# A minibinder for bacterial Cu-Zn superoxide dismutase

The starting design was a 64-residue minibinder that laid its strands across a largely hydrophobic surface of a bacterial Cu-Zn superoxide dismutase.

Target sequence: MRDITPATNFIHTLMQSPPDASAWIAGGNNFPSISGLARFYATEYEGTLVEVEVFGLPNVAAPGSSNFYGMHIHENGVCVSPFTSAGAHYSRTPAKHPNHSGDMPPLLGNQGYAWMAFYDKRFTIPEIIGKSLIIHRMPDNFTTQPAGDSGERIACGVIK

Starting design: MKLIDLEFIEDGKYAAAYLEDDDGNLIPQAFYAYDDDGEFDFDTDLFYKINGKIKVKKLKEFFK

Predicted starting complex, target first:
């Protein structure tokens, strides 16, 4: 069986191509050990290929706790702790959480490290240049306005 | 590499795959797992990273 899906060639993009935009991620005042890089790749299809790698995430190892960290694109490319100046979740058209253009899958940490790649049709790269990517302390519950009760904004990077 | 568990989040909008390598290390991976109709897509590609190398495998191939 031939595998001709768009996702098969994305390995080449992730490993070989320069990103079309990126964001260096740094932790805020309460979480200075967080660092990472988000990379955004245009594709020959409608959507954007996103790769995120983060180190130094806090550990919430209490019994029953989640290692998910909410992650969203915010409207303003201003990363000044506690990141309130980054504004609301970016959306091309008015929407409610979790359907903003900038609403993303949460990061899943393992001992402070997270890596994720995914294909996203909710935004294009020109739309998000000059905005910010923000990581939150808590999981996104995907229902509560405006940010899924994902809690404190713990890291931020400007998308350039 | 084998798939240990799947966790479905928000009506299948997101999922977490828990992969185990040959050394027994757990590699958790969040991903989009729904099609345009909001239904879980076993044909979706799962991206993961092992020893600095990015790999992709269709989710359904872990069930064979």
């Amino acid at each position: 069986m031939r595998d001709i899906t768009p996702a098969t060639n994305f390995i080449h993009t992730l490993m070989q191509s320069p990103p079309d935009a990126s964001a260096w991620i740094a932790g805020g005042n309460n979480f200075p050990s967080i660092s990472g890089l988000a990379r955004f790749y245009a594709t020959e299809y409608e959507g954007t290929l996103v790769e995120v790698e983060v180190f130094g995430l806090p550990n919430v190892a209490a019994p029953g706790s989640s290692n998910f960290y909410g992650m969203h694109i915010h409207e303003n490319g201003v990363c000044v702790s506690p990141f309130t100046s980054a504004g609301a979740h970016y959306s091309r058209t008015p929407a409610k959480h979790p359907n903003h253009s900038g609403d993303m899958p949460p990061l899943l940490g393992n001992q402070g490290y997270a890596w994720m790649a995914f294909y996203d049709k909710r935004f294009t790269i020109p739309e998000i240049i000059g905005k910010s990517l923000i990581i939150h302390r808590m999981p996104d519950n995907f229902t509560t306005q405006p940010a899924g009760d994902s809690g404190e904004r713990i890291a931020c990077g400007v998308i350039k | 590499m084998k798939l240990i568990d799947l966790e479905f989040i928000e009506d299948g909008k997101y999922a977490a795959a828990y992969l185990e390598d040959d050394d027994g290390n757990l590699i958790p991976q969040a991903f989009y797992a729904y099609d345009d109709d909001g239904e879980f897509d076993f044909d979706t590609d799962l991206f993961y990273k092992i020893n600095g190398k990015i790999k992709v495998k269709k989710l359904k191939e872990f069930f064979k």

Binder Ile9, Tyr14 and Ala16 covered the target patch formed by Phe68, Pro105, Pro106 and Phe142, while binder Phe47 and Ile54 rested against the target's Trp115 and the helix carrying Phe10. Binder Tyr32 hydrogen-bonded to target Asp120, and binder Asp36 and Lys49 formed salt bridges with target Lys121 and Glu53, respectively. All structures and binding outcomes here were computed, not measured.

## Asp45 to Leu

The predicted effect of Asp45 to Leu on binding was neutral. This fourth-strand position traded target Ala7 for Phe10, but binder Asp36 lost its salt bridge, so gains and losses may have cancelled. The starting design remained the incumbent, the best so far.

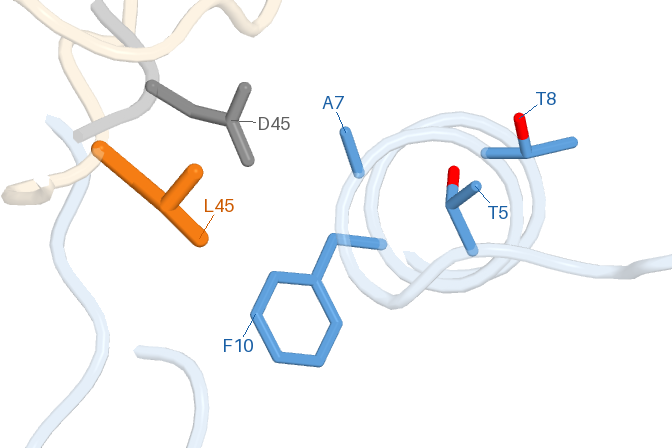
Asp45 to Leu, with the old side chain gray, the new one orange, and target residues including Ala7 and Phe10 blue. These views use one predicted model apiece and draw its polar contacts as dashes; the description keeps to bonds found in a majority of the models.

## Glu10 to Ile and Lys49 to Phe

Together, Glu10 to Ile and Lys49 to Phe pushed predicted binding downward. Binder Glu10 had touched target Phe142 from a loop, and Lys49 had paired with target Glu53. Losing that charge pair may have hurt, but the variant could not be placed reliably.

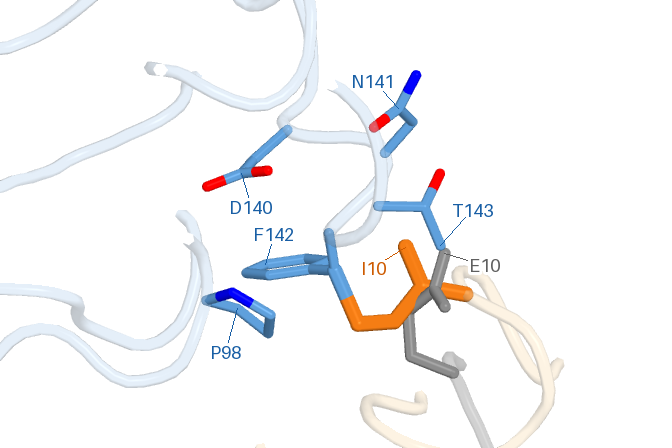
Glu10 to Ile beside target Phe142 and Thr143.

## Val56 to Ala

Val56 to Ala counted as neutral for modelled binding. The smaller fifth-strand side chain still reached target Ile11, although binder Phe47 and Ile54 no longer did. Valine's extra bulk appeared dispensable, but the incumbent stayed.

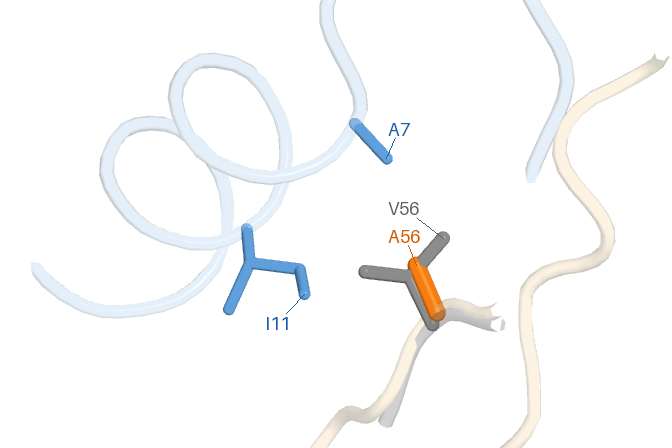
Val56 to Ala near target Ala7 and Ile11.

## Ile9 to Val and Ala30 to Leu

Ile9 to Val with Ala30 to Leu was a predicted regression from the incumbent. Binder Ile9 had lain against target Phe68 and Phe142, while Ala30, on the third strand, grazed target Pro106 and Leu108. No dependable pose emerged; leucine may have crowded the interface, or valine may have left a gap.

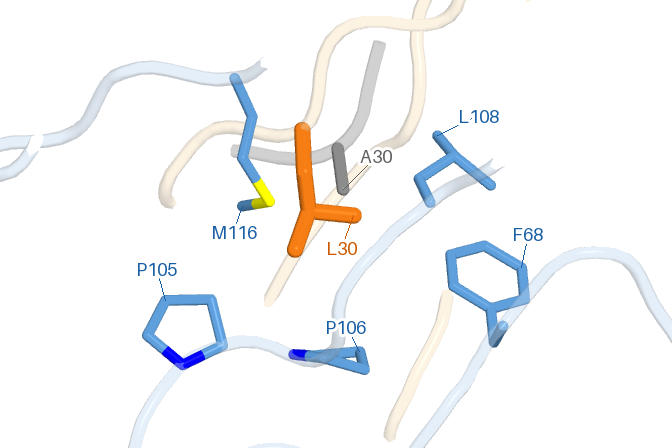
Ala30 to Leu among target Phe68, Pro106, Leu108 and Met116.

## Lys55 to Arg

With Lys55 changed to Arg, expected binding was about the same as the incumbent's. Both side chains are positive and only brushed target Ile11 from the fifth strand, which probably explains the indifference.

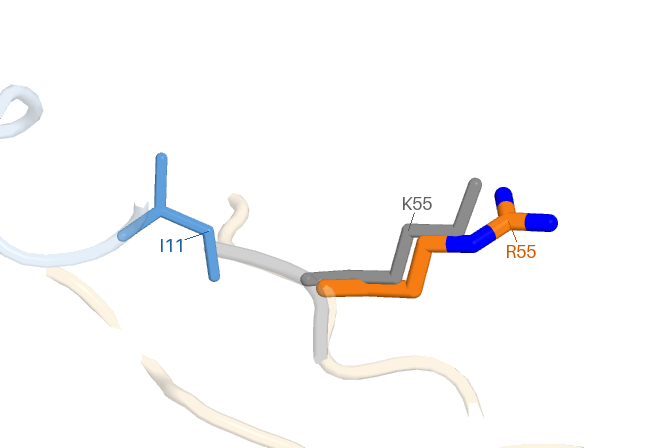
Lys55 to Arg near target Ile11.

## Tyr14 to Met and Tyr18 to Phe

The binder was changed by Tyr14 to Met and Tyr18 to Phe, and predicted binding improved. On the second strand, Met14 kept target Pro105 and Phe142 and exchanged Pro106 for Met104. Binder Phe18 settled onto target Phe68, which tyrosine had only skimmed. Less polar side chains plausibly suited this oily patch, though neither change was tested alone. Both were carried forward.

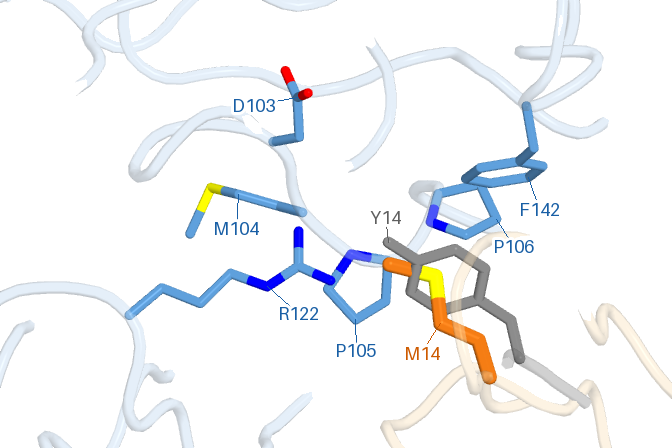
Tyr14 to Met against target Met104, Pro105, Pro106 and Phe142.

## Ala30 to Leu and Asp36 to Thr

The effect of Ala30 to Leu with Asp36 to Thr was a large reduction in computed binding. In the incumbent, Ala30 sat against target Pro105, Pro106 and Leu108, and loop residue Asp36 paired with target Lys121. Like the earlier Leu30 variant, this one had no trustworthy pose, suggesting crowding, although removing the charge could also have mattered.

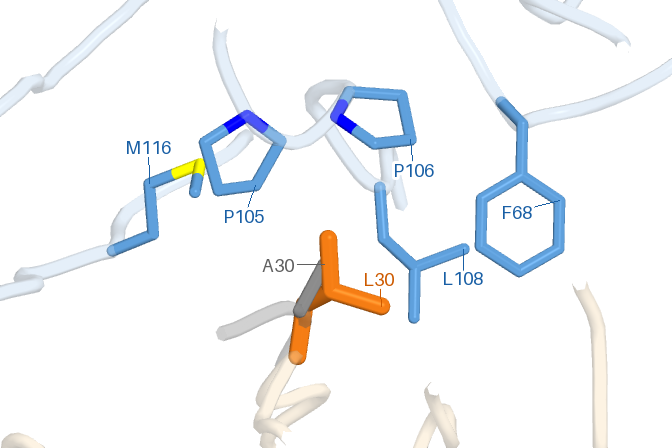
Ala30 to Leu facing target Pro105, Pro106 and Leu108.

## Asp35 to Glu and Phe47 to Ile

Asp35 to Glu and Phe47 to Ile moved predicted binding downward. Binder loop position 35 had no lasting contact in either form. On the fourth strand, Ile47 retained target Phe10, Trp115 and Ala117 but lost Leu14, Leu49 and Phe118, so it probably underfilled the pocket the ring had occupied.

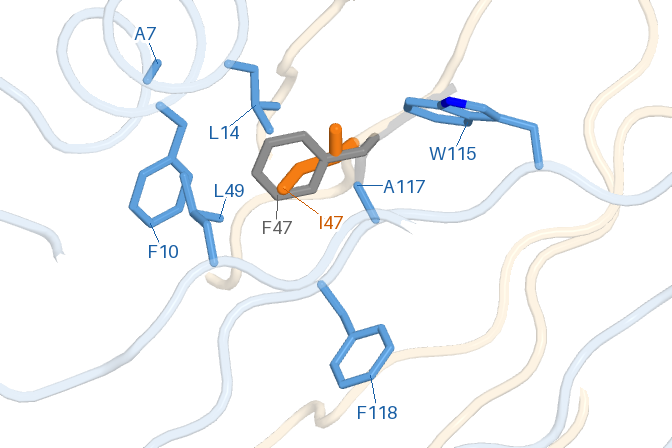
Phe47 to Ile among target Phe10, Leu14, Leu49, Trp115 and Phe118.

## Tyr32 to His

Tyr32 to His was a winner for modelled binding and joined the incumbent. The smaller third-strand ring kept the hydrogen bond to target Asp120 and the packing against Pro105, Phe118 and Arg122, while giving up a hydrogen bond to the target's Asp103 backbone. Histidine may have fitted more comfortably, but the contacts alone did not explain the gain.

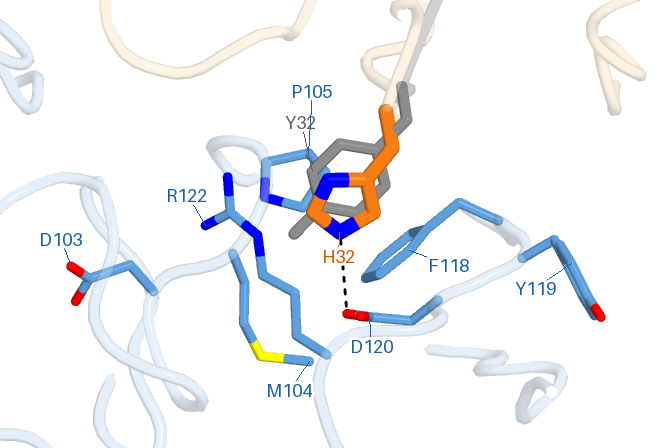
Tyr32 to His beside target Asp103, Phe118, Asp120 and Arg122.

## Met14 to Phe and His32 to Tyr

Met14 to Phe with His32 to Tyr registered as a steep regression in predicted binding. Binder Phe14 touched the same residues as methionine, but Tyr32 held only target Arg122, and binder Gly12 lost its backbone hydrogen bond to that arginine. The bulkier rings may have competed for room.

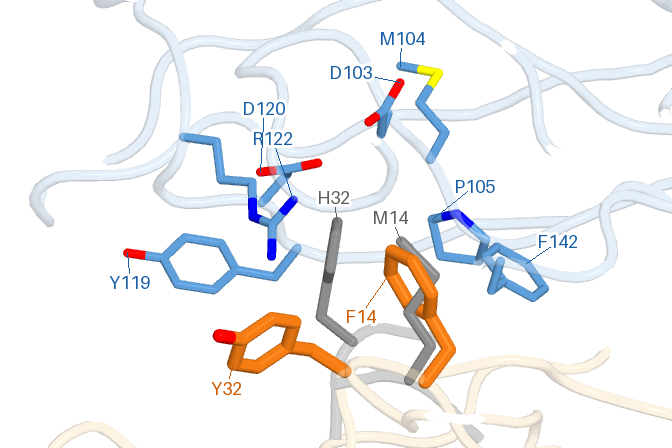
Met14 to Phe and His32 to Tyr near target Pro105, Asp120, Arg122 and Phe142.

## Phe18 to His

With Phe18 changed to His, computed binding roughly matched the incumbent's. Either ring lay against target Phe68, suggesting that this position tolerated some polarity. The binder kept Phe18.

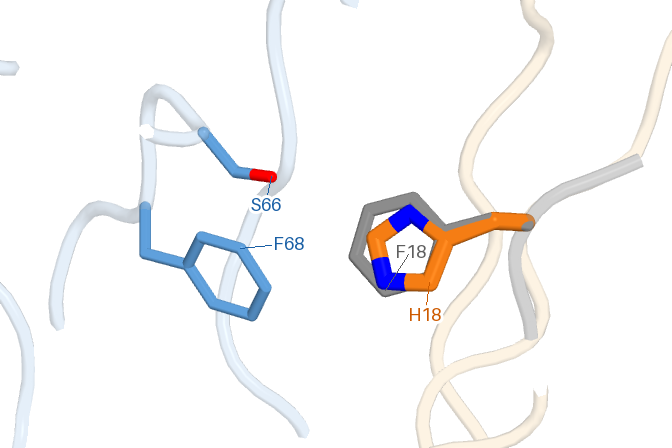
Phe18 to His beside target Ser66 and Phe68.

## Met14 to Tyr and Glu20 to Lys

The binder received Met14 to Tyr and Glu20 to Lys, and a severe predicted impairment followed. Tyr14 swapped target Met104 for Pro106, and binder Gly12 and His32 both lost hold of target Arg122. Position 20, also on the second strand, made no stable contact. The ring was therefore the likelier cause, though the charge reversal could not be excluded.

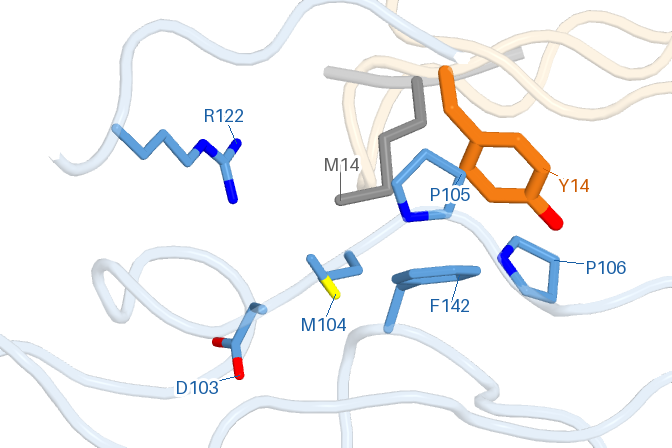
Met14 to Tyr among target Met104, Pro106, Arg122 and Phe142.

## Met14 to Arg and Phe31 to Tyr

The effect of Met14 to Arg with Phe31 to Tyr was a sharp drop in expected binding. Binder Met14 had nestled against hydrophobic residues, whereas Phe31, on the third strand, only skimmed target Pro105 and Phe118. The variant's placement was uncertain, and this comparison could not separate the changes.

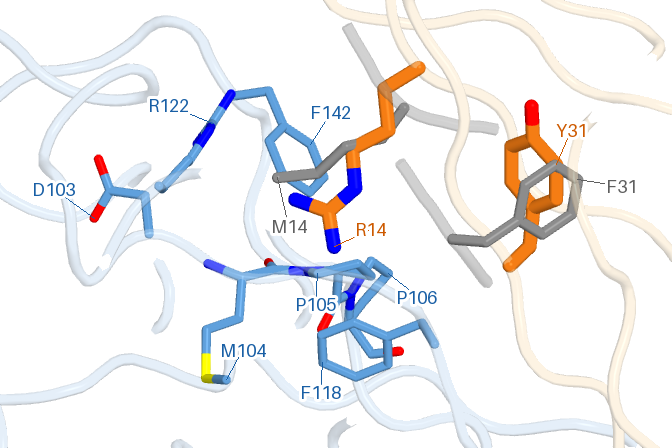
Met14 to Arg and Phe31 to Tyr, laid onto the earlier design's pose, near target Met104, Pro105, Phe118 and Phe142.

## Met14 to Arg

Alone, Met14 to Arg drove predicted binding far downward. Again no reliable pose emerged, so arginine was sufficient for a loss like the preceding one. Its charge was probably unwelcome against target Met104, Pro105 and Phe142, where methionine had sat.

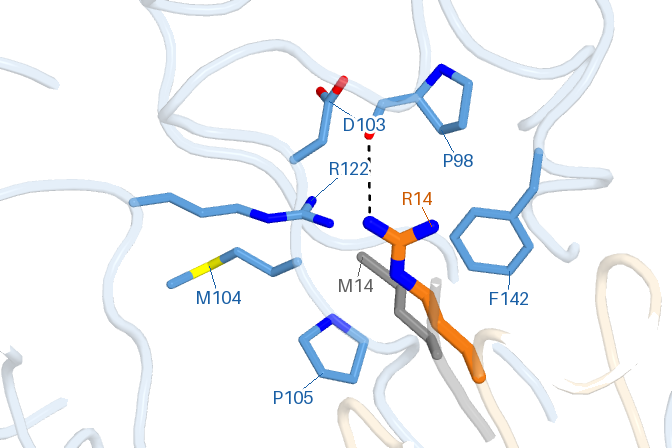
Met14 to Arg beside target Met104, Pro105, Arg122 and Phe142.

## Asp45 to Leu and Val56 to Ala

Asp45 to Leu with Val56 to Ala came out a winner for predicted binding, and both were kept. Leu45 spread across target Pro6, Ala7 and Phe10, where the incumbent's aspartate had met only Phe10. Binder Ala56 released target Ala7 but retained Ile11, and binder Gln29 gained a hydrogen bond to the target's Ala117 backbone.

Each change had been neutral alone in the starting design. Alanine may have made room for leucine along the helix, or the changes adopted in between may have altered the fit.

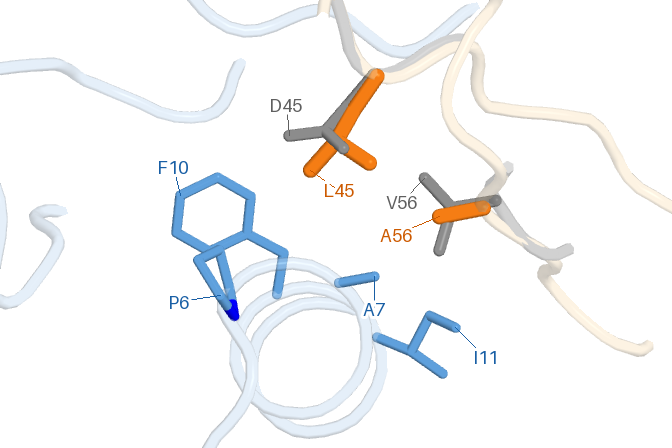
Asp45 to Leu and Val56 to Ala along target Pro6, Ala7, Phe10 and Ile11.

## Lys49 to Ile

Lys49 to Ile was a large regression in modelled binding. Isoleucine still touched target Trp115 from the fourth strand but could not pair with Glu53. The binder shifted, and its Leu26 lost a backbone hydrogen bond to target Asn110, suggesting that the salt bridge had helped keep the interface aligned.

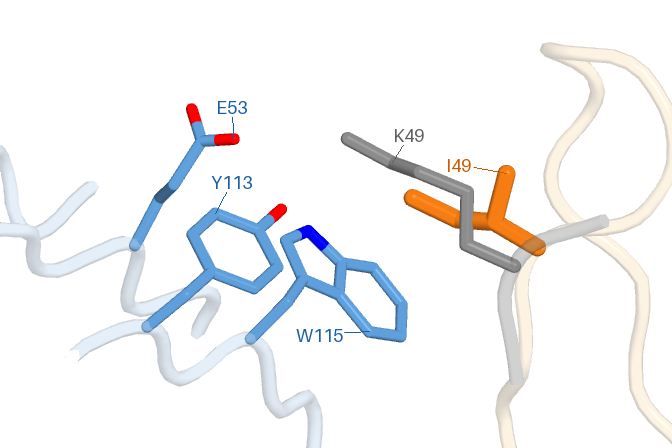
Lys49 to Ile near target Glu53, Tyr113 and Trp115.

## The final design

The best design combined Tyr14 to Met, Tyr18 to Phe, Tyr32 to His, Asp45 to Leu and Val56 to Ala. Its predicted binding was far better than the starting design's, and its interface was modelled with confidence.

Final design: MKLIDLEFIEDGKMAAAFLEDDDGNLIPQAFHAYDDDGEFDFDTLLFYKINGKIKAKKLKEFFK

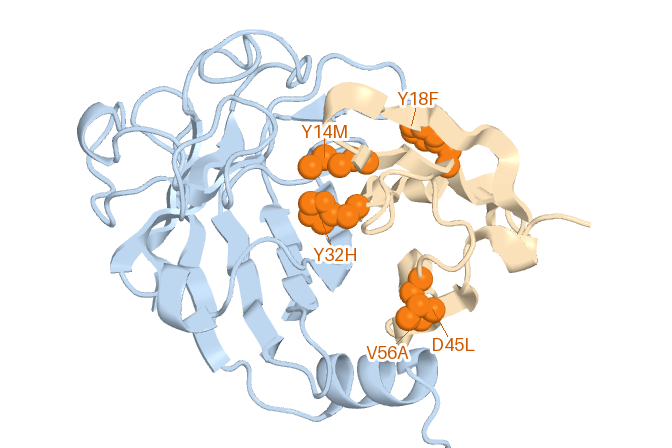
The whole final complex, with the target pale blue, the binder pale orange, and side chains that differ from the start as orange spheres.

## What the predictions favored

The predictions favored closely fitted hydrophobic side chains on the binder: flexible Met14 against target Met104, Pro105 and Phe142, a ring such as Phe or His at 18 against target Phe68, and a large Phe47 between the target's helix and strands. Along that helix, they preferred binder Leu45 paired with a small Ala56. The favored polar anchors were binder His32 at target Asp120 and binder Lys49 at target Glu53.

The clearest binder changes to avoid were arginine at 14 and a hydrophobic replacement for Lys49. Aromatic residues at 14, leucine in place of the small Ala30, and isoleucine at 47 also looked unfavorable, although that evidence came only from paired changes.